# Side-chain swaps in a minibinder for phosphoglycerate mutase

The target was a bacterial 2,3-bisphosphoglycerate-dependent phosphoglycerate mutase.

Target sequence: MTAAGAARRLLVMRHAKSDWYSGPGSDFDRPLAKRGERDAPRMGRWLREQGLIPDRVVSSPAVRARQTCCLVCESLAIKKGQIHWEPEIYAAEVTALLNVLARCPEKTQRVLLIGHNPGLEDLVAYLAADTGGLAGRGKLMPTGAVVGIRLPDSWAGLRPGCGHIESHRVPKELSAD

Starting binder sequence: SIADRMEEVIRQARADGKISEEQFNTAMRLLDDVRRAAEGGLSQAAFRRALYRLIPAMPMESFDDVL

The two are predicted to dock like this:
């Protein structure tokens, strides 16, 4: 309940730092590095401390994103059975990401979307009216980054520039405890 | 697109002397498969297979900013 009705909010998160050295697996199966394993719970705690609690979590099922999502959700006290695994987020471009968002129930107030670049950076640039000089920057979404966007009150009708960035946080900005 | 971002990485690595001409040519050939899978109406299996071939053709962490 807000004074203006239910504004929608989107938390766009890139998976945490991944491991390039653990053997011959596919990219889909590439897991988090030790740094990523530390960073993901820190980002989750930051979300909790800011009151940025999603009521819907949607994530790529690629292993590094799955691990990020599970660690973040642990910090948020969100059960793994409540996570929506969406294969089309893996290496998605903006159109696929918009389709994933459009399928969220209209009553959903805050979505946490966990995925990959370049699609996540492009999604932020597509949605946000007020990125200023941030659009197209290669550093907008380093691993583990979260961007919070306030959106209009429908998931199905998202248009270019319809949202406003409310937050941007990266793991290196967080205090060590 | 992801293929465009990966091409930038490959070309910069060649310009920086991090890969040989032979490695560059191999990576660019394998990138064609990624582009077709990504842009051509896509089987996820074809895309994953194309990545499986391309990523090891480049030095470790080459695509850290993309994937």
């Amino acid at each position: 309940m807000t004074a203006a009705g239910a504004a929608r909010r989107l938390l766009v998160m890139r998976h945490a730092k991944s491991d390039w050295y653990s053997g011959p697996g596919s990219d889909f199966d590439r897991p988090l590095a030790k740094r990523g394993e530390r960073d993901a719970p820190r980002m989750g705690r930051w979300l909790r401390e800011q009151g940025l609690i999603p009521d819907r979590v949607v994530s790529s099922p690629a292993v590094r994103a799955r691990q990020t999502c599970c660690l973040v959700c642990e910090s948020l006290a969100i059960k793994k059975g409540q996570i929506h695994w969406e294969p089309e987020i893996y290496a998605a471009e903006v159109t696929a990401l918009l389709n994933v968002l459009a399928r969220c129930p209209e009553k959903t107030q805050r979505v946490l979307l966990i995925g990959h670049n370049p699609g996540l950076e492009d999604l932020v640039a597509y949605l946000a009216a007020d990125t200023g000089g941030l659009a197209g920057r290669g550093k907008l979404m380093p691993t583990g980054a979260v961007v919070g966007i306030r959106l209009p009150d429908s998931w199905a009708g998202l248009r270019p520039g319809c949202g406003h960035i409310e937050s941007h946080r990266v793991p290196k900005e967080l205090s060590a405890d | 697109s992801i293929a465009d971002r990966m091409e930038e990485v490959i070309r910069q690595a060649r310009a920086d002397g991090k890969i040989s001409e032979e490695q560059f040519n191999t990576a660019m050939r394998l990138l064609d498969d990624v582009r077709r899978a990504a842009e051509g109406g896509l089987s996820q299996a074809a895309f994953r297979r194309a990545l499986y071939r391309l990523i090891p053709a480049m030095p470790m962490e080459s695509f850290d900013d993309v994937l």

Every structure and binding outcome here was computed, not measured.

1. The first round tried L67W on the starting design, which served as the parent. Leu67, the binder's last residue, made backbone hydrogen bonds to the target's Arg14 and His15. Given this swap, the variant was expected to fall far short of the parent in binding. It could not be placed reliably on the target, and the parent stayed. Tryptophan's large double ring may have left no room for the chain end to sit where those bonds could form.

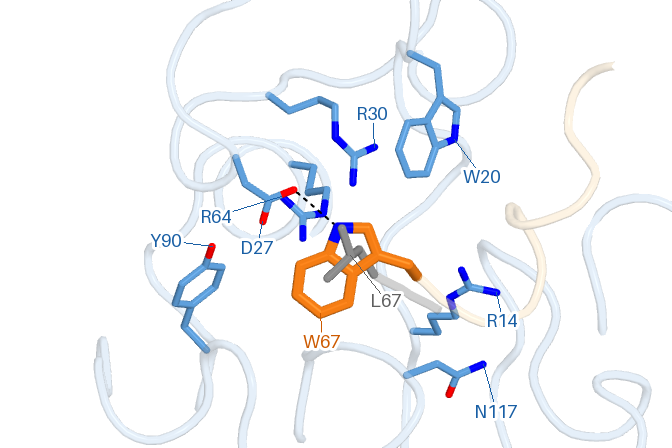
L67W near the target's Arg14, Trp20 and Arg30, with the old side chain in gray, the new one in orange and target residues in blue. The close-ups each come from a single predicted structure, whose polar contacts are dashed; only those that persist from model to model count as bonds in the text.

2. D64V changed the same terminal loop. The binder's Asp64 formed a salt bridge with the target's Lys17, hydrogen-bonded to and lay against Trp20, and made a backbone hydrogen bond to Arg14. According to the model, the swap likely diminished binding severely, and it was dropped. No dependable arrangement of the complex emerged. Valine's side chain can neither pair with a charge nor accept a hydrogen bond, which probably accounted for the loss.

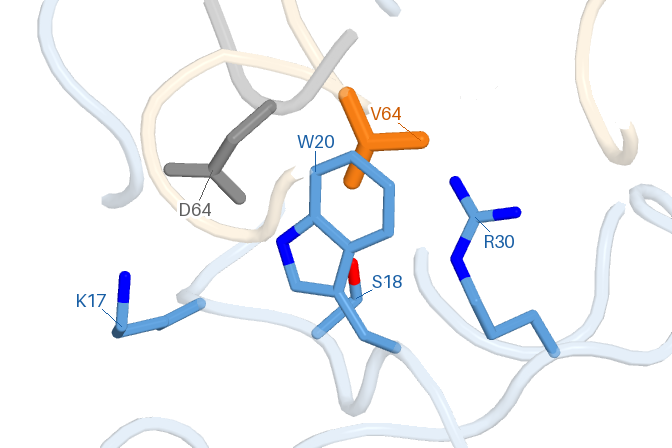
D64V beside the target's Lys17, Ser18 and Trp20.

3. V66Q replaced a loop valine that only grazed the target's Arg14, Asn117 and Pro118. With the parent as reference, predicted affinity decreased sharply, so valine stayed. The variant's position on the target was uncertain, and such faint original contacts did not explain the drop. Perhaps a compact, branched residue helped shape the loop in a way that flexible glutamine could not.

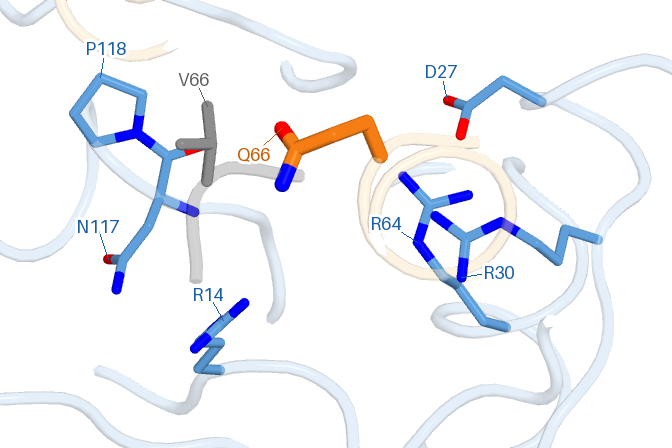
V66Q laid onto the parent's pose, near the target's Arg14, Asn117 and Pro118.

4. Next came L51A+F63Y+L67F. Leu51, in the binder's third helix, rested against the target's Asp27; in the loop, Phe63 brushed Trp20 and Leu67 had its backbone bonds to Arg14 and His15. Upon these swaps, the complex was predicted to form much less readily, and none was kept. The model found no convincing fit. Lost packing, an added hydroxyl or a bulkier chain end could each have been responsible.

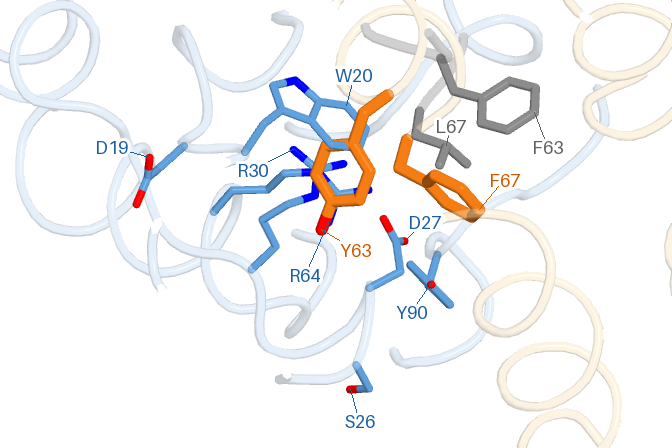
L67F and F63Y laid onto the parent's pose, with the target's Trp20, Asp27 and Arg30.

5. M60W put tryptophan in place of a loop methionine that leaned on the target's Tyr21. Here is what it did to the binder: it lowered predicted affinity greatly. The swap gave no trustworthy bound structure and was set aside. Aromatic rings can stack well on tyrosine, but this one may have been too large and rigid for the space that methionine occupied.

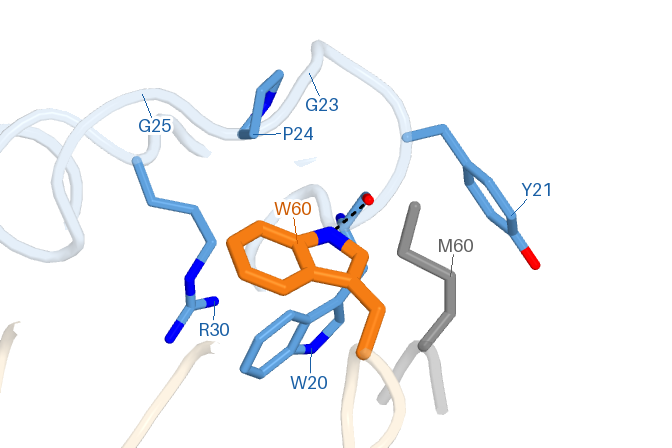
M60W with the target's Trp20, Tyr21 and Pro24.

6. M60F tried a smaller aromatic ring at the same contact between the binder's Met60 and the target's Tyr21. With this swap, the variant was expected to bind far more weakly than the parent, which remained the starting design. Its placement was again unresolved. Together, the two results suggested that this part of the loop had little tolerance for a bulky, flat side chain.

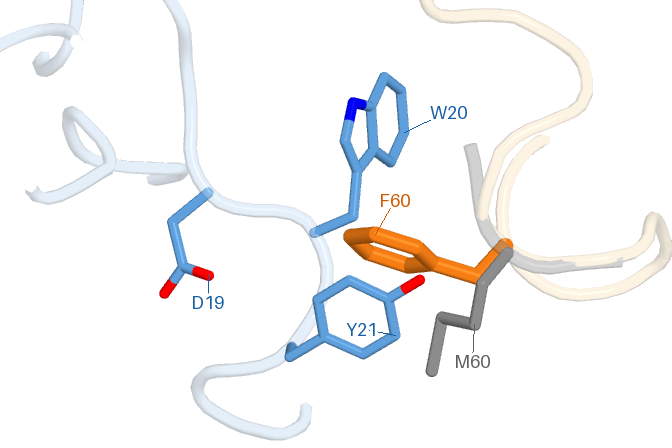
M60F laid onto the parent's pose, beside the target's Asp19, Trp20 and Tyr21.

7. D65Q exchanged a loop aspartate for a longer, neutral amide. The binder's Asp65 had only marginal contact with the target's Arg14 and Asn117. The model indicated that the swap likely weakened binding a great deal, and it was discarded. No clear binding geometry was available to inspect. Since charges attract even without close contact, the acid may have been useful simply by lying near Arg14.

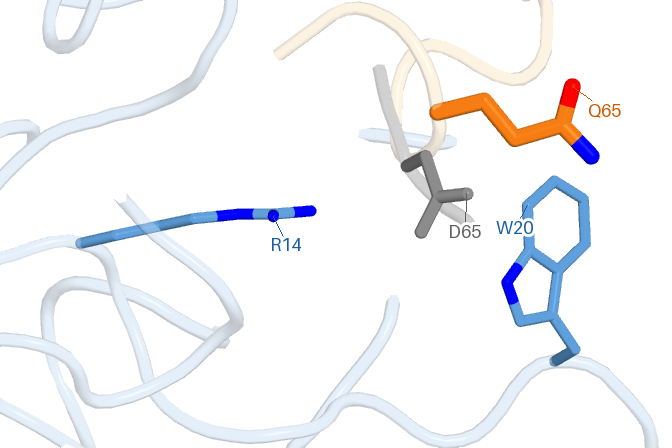
D65Q near the target's Arg14 and Trp20.

8. M60P replaced Met60, the binder's contact with the target's Tyr21, with proline. Relative to the parent, computed affinity increased, and this variant became the new parent. Pro60 still sat against Tyr21, while the binder's Leu67 gained packing against the target's Trp20. Proline is compact and restricts the backbone, so it may have steadied the loop in a suitable shape without the bulk of tryptophan or phenylalanine.

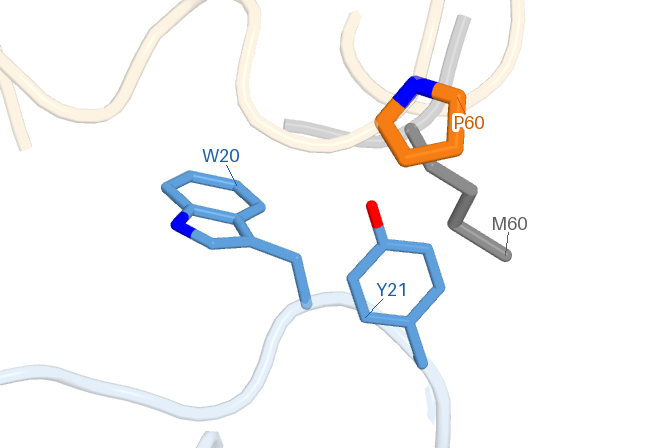
M60P beside the target's Trp20 and Tyr21.

9. With Pro60 in place, F63V shrank the loop phenylalanine that lightly touched the target's Trp20. After the swap, the modelled complex formed far less readily, so Phe63 was retained. The variant had no well-defined position on the target. The light contact alone did not explain this; the ring may have supported the loop's own structure.

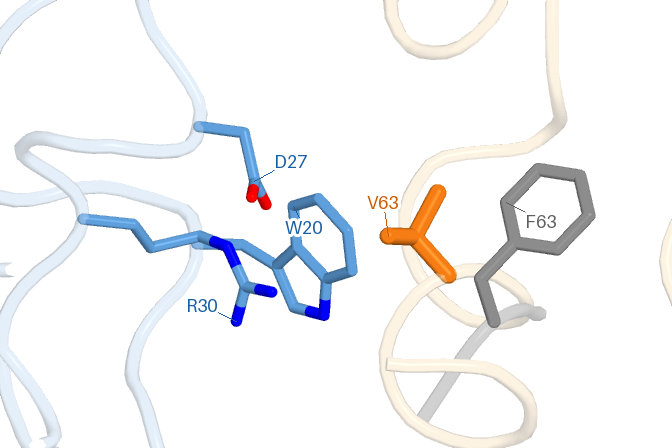
F63V with the target's Trp20, Asp27 and Arg30.

10. R48F altered the binder's third helix, where Arg48 lay against the target's Phe28. Its effect was a steep fall in predicted affinity, and the parent stood. Phe48 settled against the target's Tyr90 and Ala91 instead. The binder's Tyr52 gained contact with Ser26, but its Phe47 lost Ala91 and its Leu51 lost Asp27. The new ring seemed to compete with Phe47 for one patch of the target, disturbing how the helix sat.

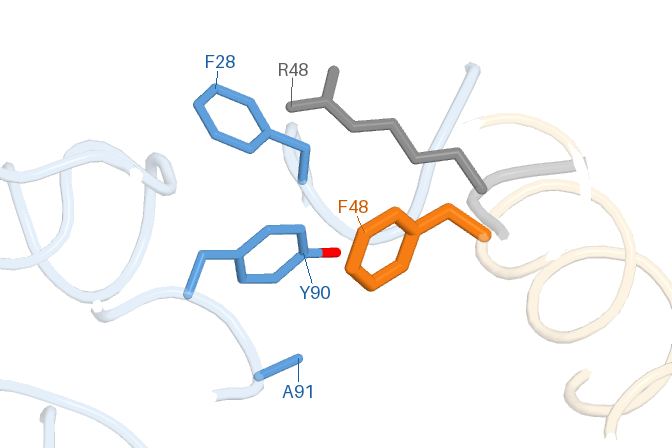
R48F among the target's Phe28, Tyr90 and Ala91.

11. I2R+I55V+E61D spanned three parts of the binder. Ile2 in the first helix touched the target's Pro118, and Ile55 in the third met Trp20 and Asp27. In the loop, Glu61 formed a salt bridge with the target's Lys17 and lay along Trp20 and Tyr21. Given these swaps, the variant was expected to trail the parent badly in binding, and all were dropped. No reliable complex emerged. A charge at a nonpolar contact or either shortened side chain might have been to blame.

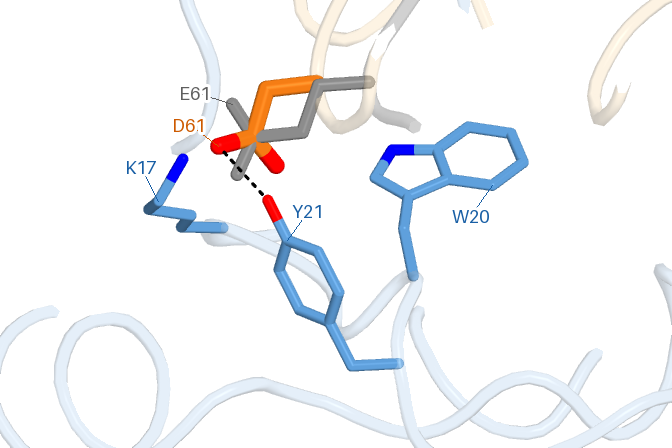
E61D beside the target's Lys17, Trp20 and Tyr21.

12. This round combined Q44L+F47Y+S62T. In the binder's third helix, Gln44 skimmed the target's Tyr90 and Phe47 pressed against Tyr90 and Ala91, while Ser62 in the loop had no consistent target contact. By the model's account, the set likely enhanced binding, and all three swaps entered the parent. Leu44 now packed against Tyr90, Tyr47 kept both of the old ring's partners, and Thr62 still made no lasting contact. Extra nonpolar cover for Tyr90 was a plausible reason, although no swap was tested alone.

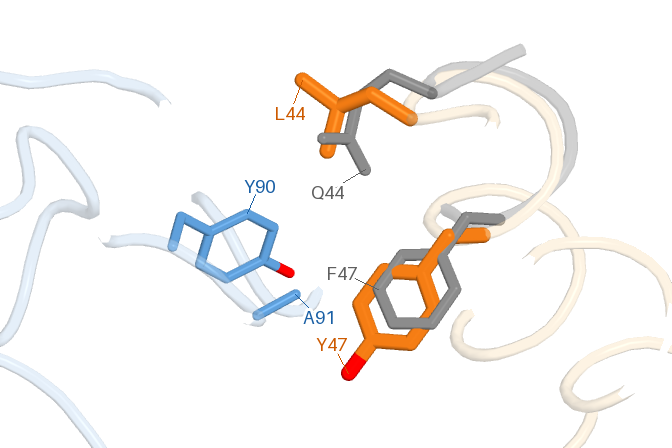
F47Y and Q44L with the target's Tyr90 and Ala91.

13. Y52D put a small acid in the third helix, where the binder's Tyr52 only just reached the target's Pro24, Gly25 and Ser26. Predicted affinity rose compared with the parent, and the swap was carried forward. Asp52 nestled against Ser26 and hydrogen-bonded to the backbone of the target's Asp27, though the binder's Ile55 lost its contact with Trp20. A short side chain accepting a well-placed hydrogen bond probably suited this target loop better than a loosely held ring.

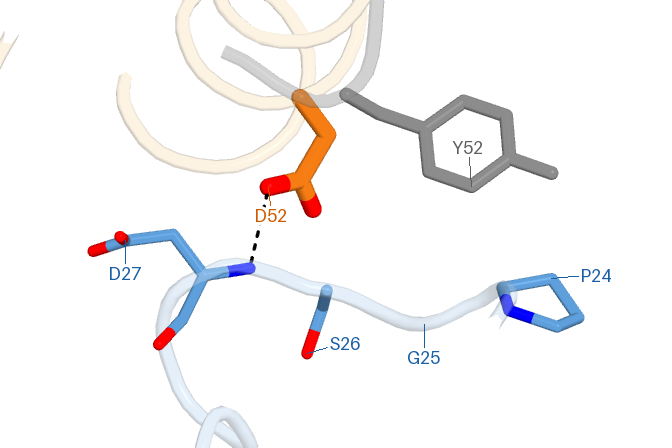
Y52D along the target's Pro24, Gly25, Ser26 and Asp27.

14. E61V replaced the loop glutamate that paired with the target's Lys17 and rested on Trp20 and Tyr21. Upon this swap, the complex was predicted to form far less readily, and Glu61 stayed. Val61 merely brushed Trp20. The binder's Leu44, Thr62 and Asp64 picked up contacts with the target's Pro87, Trp20 and Ser18, respectively, while its Tyr47, Leu51 and Pro60 lost theirs with Tyr90, Asp27 and Tyr21. Such scattered changes suggested that glutamate's charge and reach helped align the whole binder.

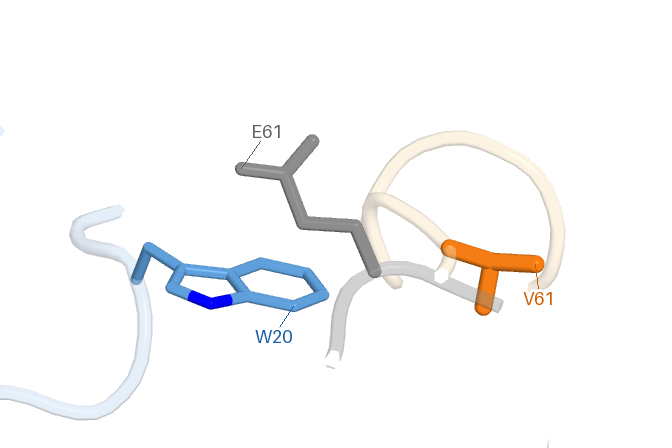
E61V near the target's Trp20, with the parent laid onto the variant's pose.

15. I55Y enlarged a third-helix residue that by now packed against just the target's Asp27. The swap left predicted affinity about unchanged, and the parent was kept. Tyr55 reached the target's Trp20, Ser26 and Asp27 and hydrogen-bonded to the backbone of Gly25, while the binder's Ile2 lost contact with Ala91. That loss, or the cost of stripping water from the polar groups, may have offset the added contacts.

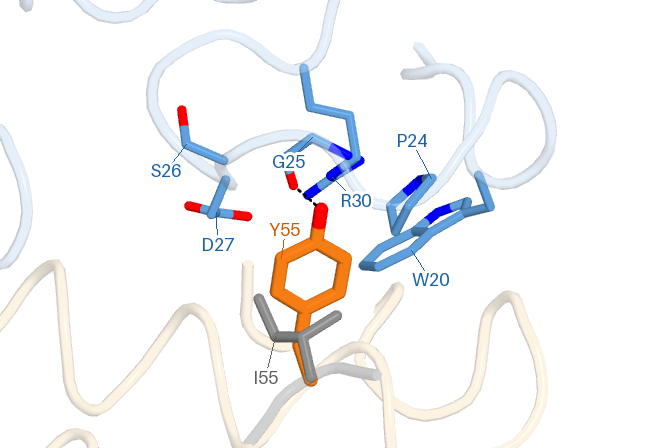
I55Y with the target's Trp20, Gly25, Ser26 and Asp27.

16. I2Y changed the first helix, where the binder's Ile2 touched the target's Ala91 and Pro118 and made a backbone hydrogen bond to Glu93. Given this swap, the variant was expected to roughly equal the parent in binding, and it was not adopted. Tyr2 preserved those interactions, spread onto the target's Ala92, Glu93, Asn117 and Gly119, and hydrogen-bonded to the Ala92 backbone. The contacts did not explain why this wider footprint brought no predicted gain.

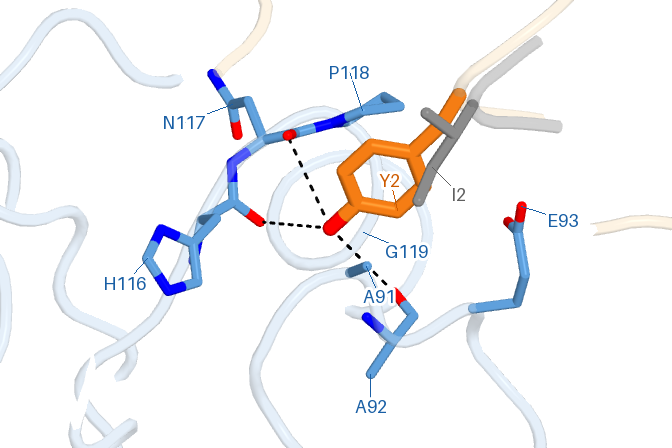
I2Y among the target's Ala91, Ala92, Glu93 and Pro118.

17. D65E lengthened the loop acid that lay at the fringe of the target's Arg14 and Asn117. The model suggested that this likely had little effect on binding, so Asp65 remained. Glu65 touched the same residues just as lightly. Set beside D65Q, which had similar length but no charge and was tried on an earlier parent, the result implied that negative charge mattered more here than size.

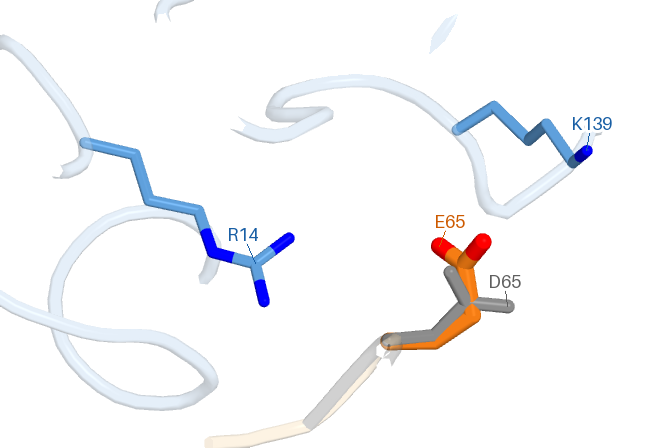
D65E near the target's Arg14 and Lys139.

The best design overall came from round 13. It carried Q44L+F47Y+Y52D+M60P+S62T, had a confidently modelled interface, and was predicted to bind far better than the start.

Final binder sequence: SIADRMEEVIRQARADGKISEEQFNTAMRLLDDVRRAAEGGLSLAAYRRALDRLIPAMPPETFDDVL

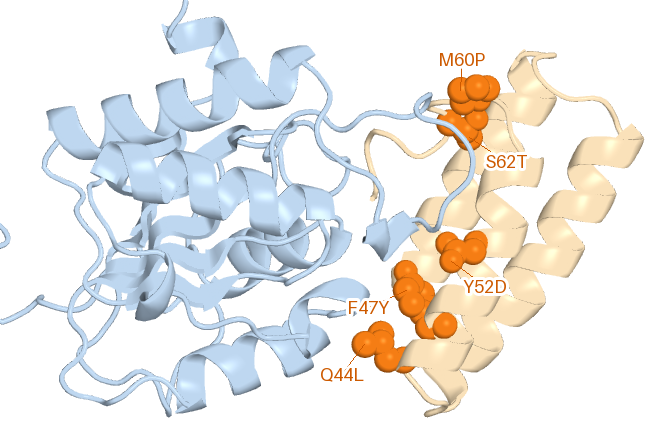
The whole final complex, with the target in pale blue, the binder in pale orange and side chains that differ from the start as orange spheres.

The predictions favored, above all, an acidic, precisely shaped binder loop against the target's Arg14, His15, Lys17, Trp20 and Tyr21. The binder's Glu61 and Asp64 both paired with Lys17, and either acid served at position 65. Around them, the preferred residues were a compact proline at 60, phenylalanine at 63, valine at 66 and leucine at 67, where backbone hydrogen bonds held the chain end.

On the binder's third helix, the predictions favored an aromatic ring at 47 facing the target's Tyr90 and Ala91, arginine at 48 against Phe28, and a short hydrogen-bond acceptor at 52 for the Asp27 backbone, with Leu51 and Ile55 packing alongside. Leu44, Tyr47 and Thr62 were supported only as a group, and Leu44 was not among the final model's main contacts. On the first helix, Ile2 and Arg5 covered the target's Pro118, and Arg5 formed salt bridges with Glu121 and Asp122.

The changes that the predictions argued against were large aromatics at binder positions 48, 60 and 67, loss of charge at 61, 64 or 65, a smaller residue at 63 and a longer polar one at 66. Tyrosine at 2 or 55 was tolerated, but its extra contacts added no clear predicted affinity.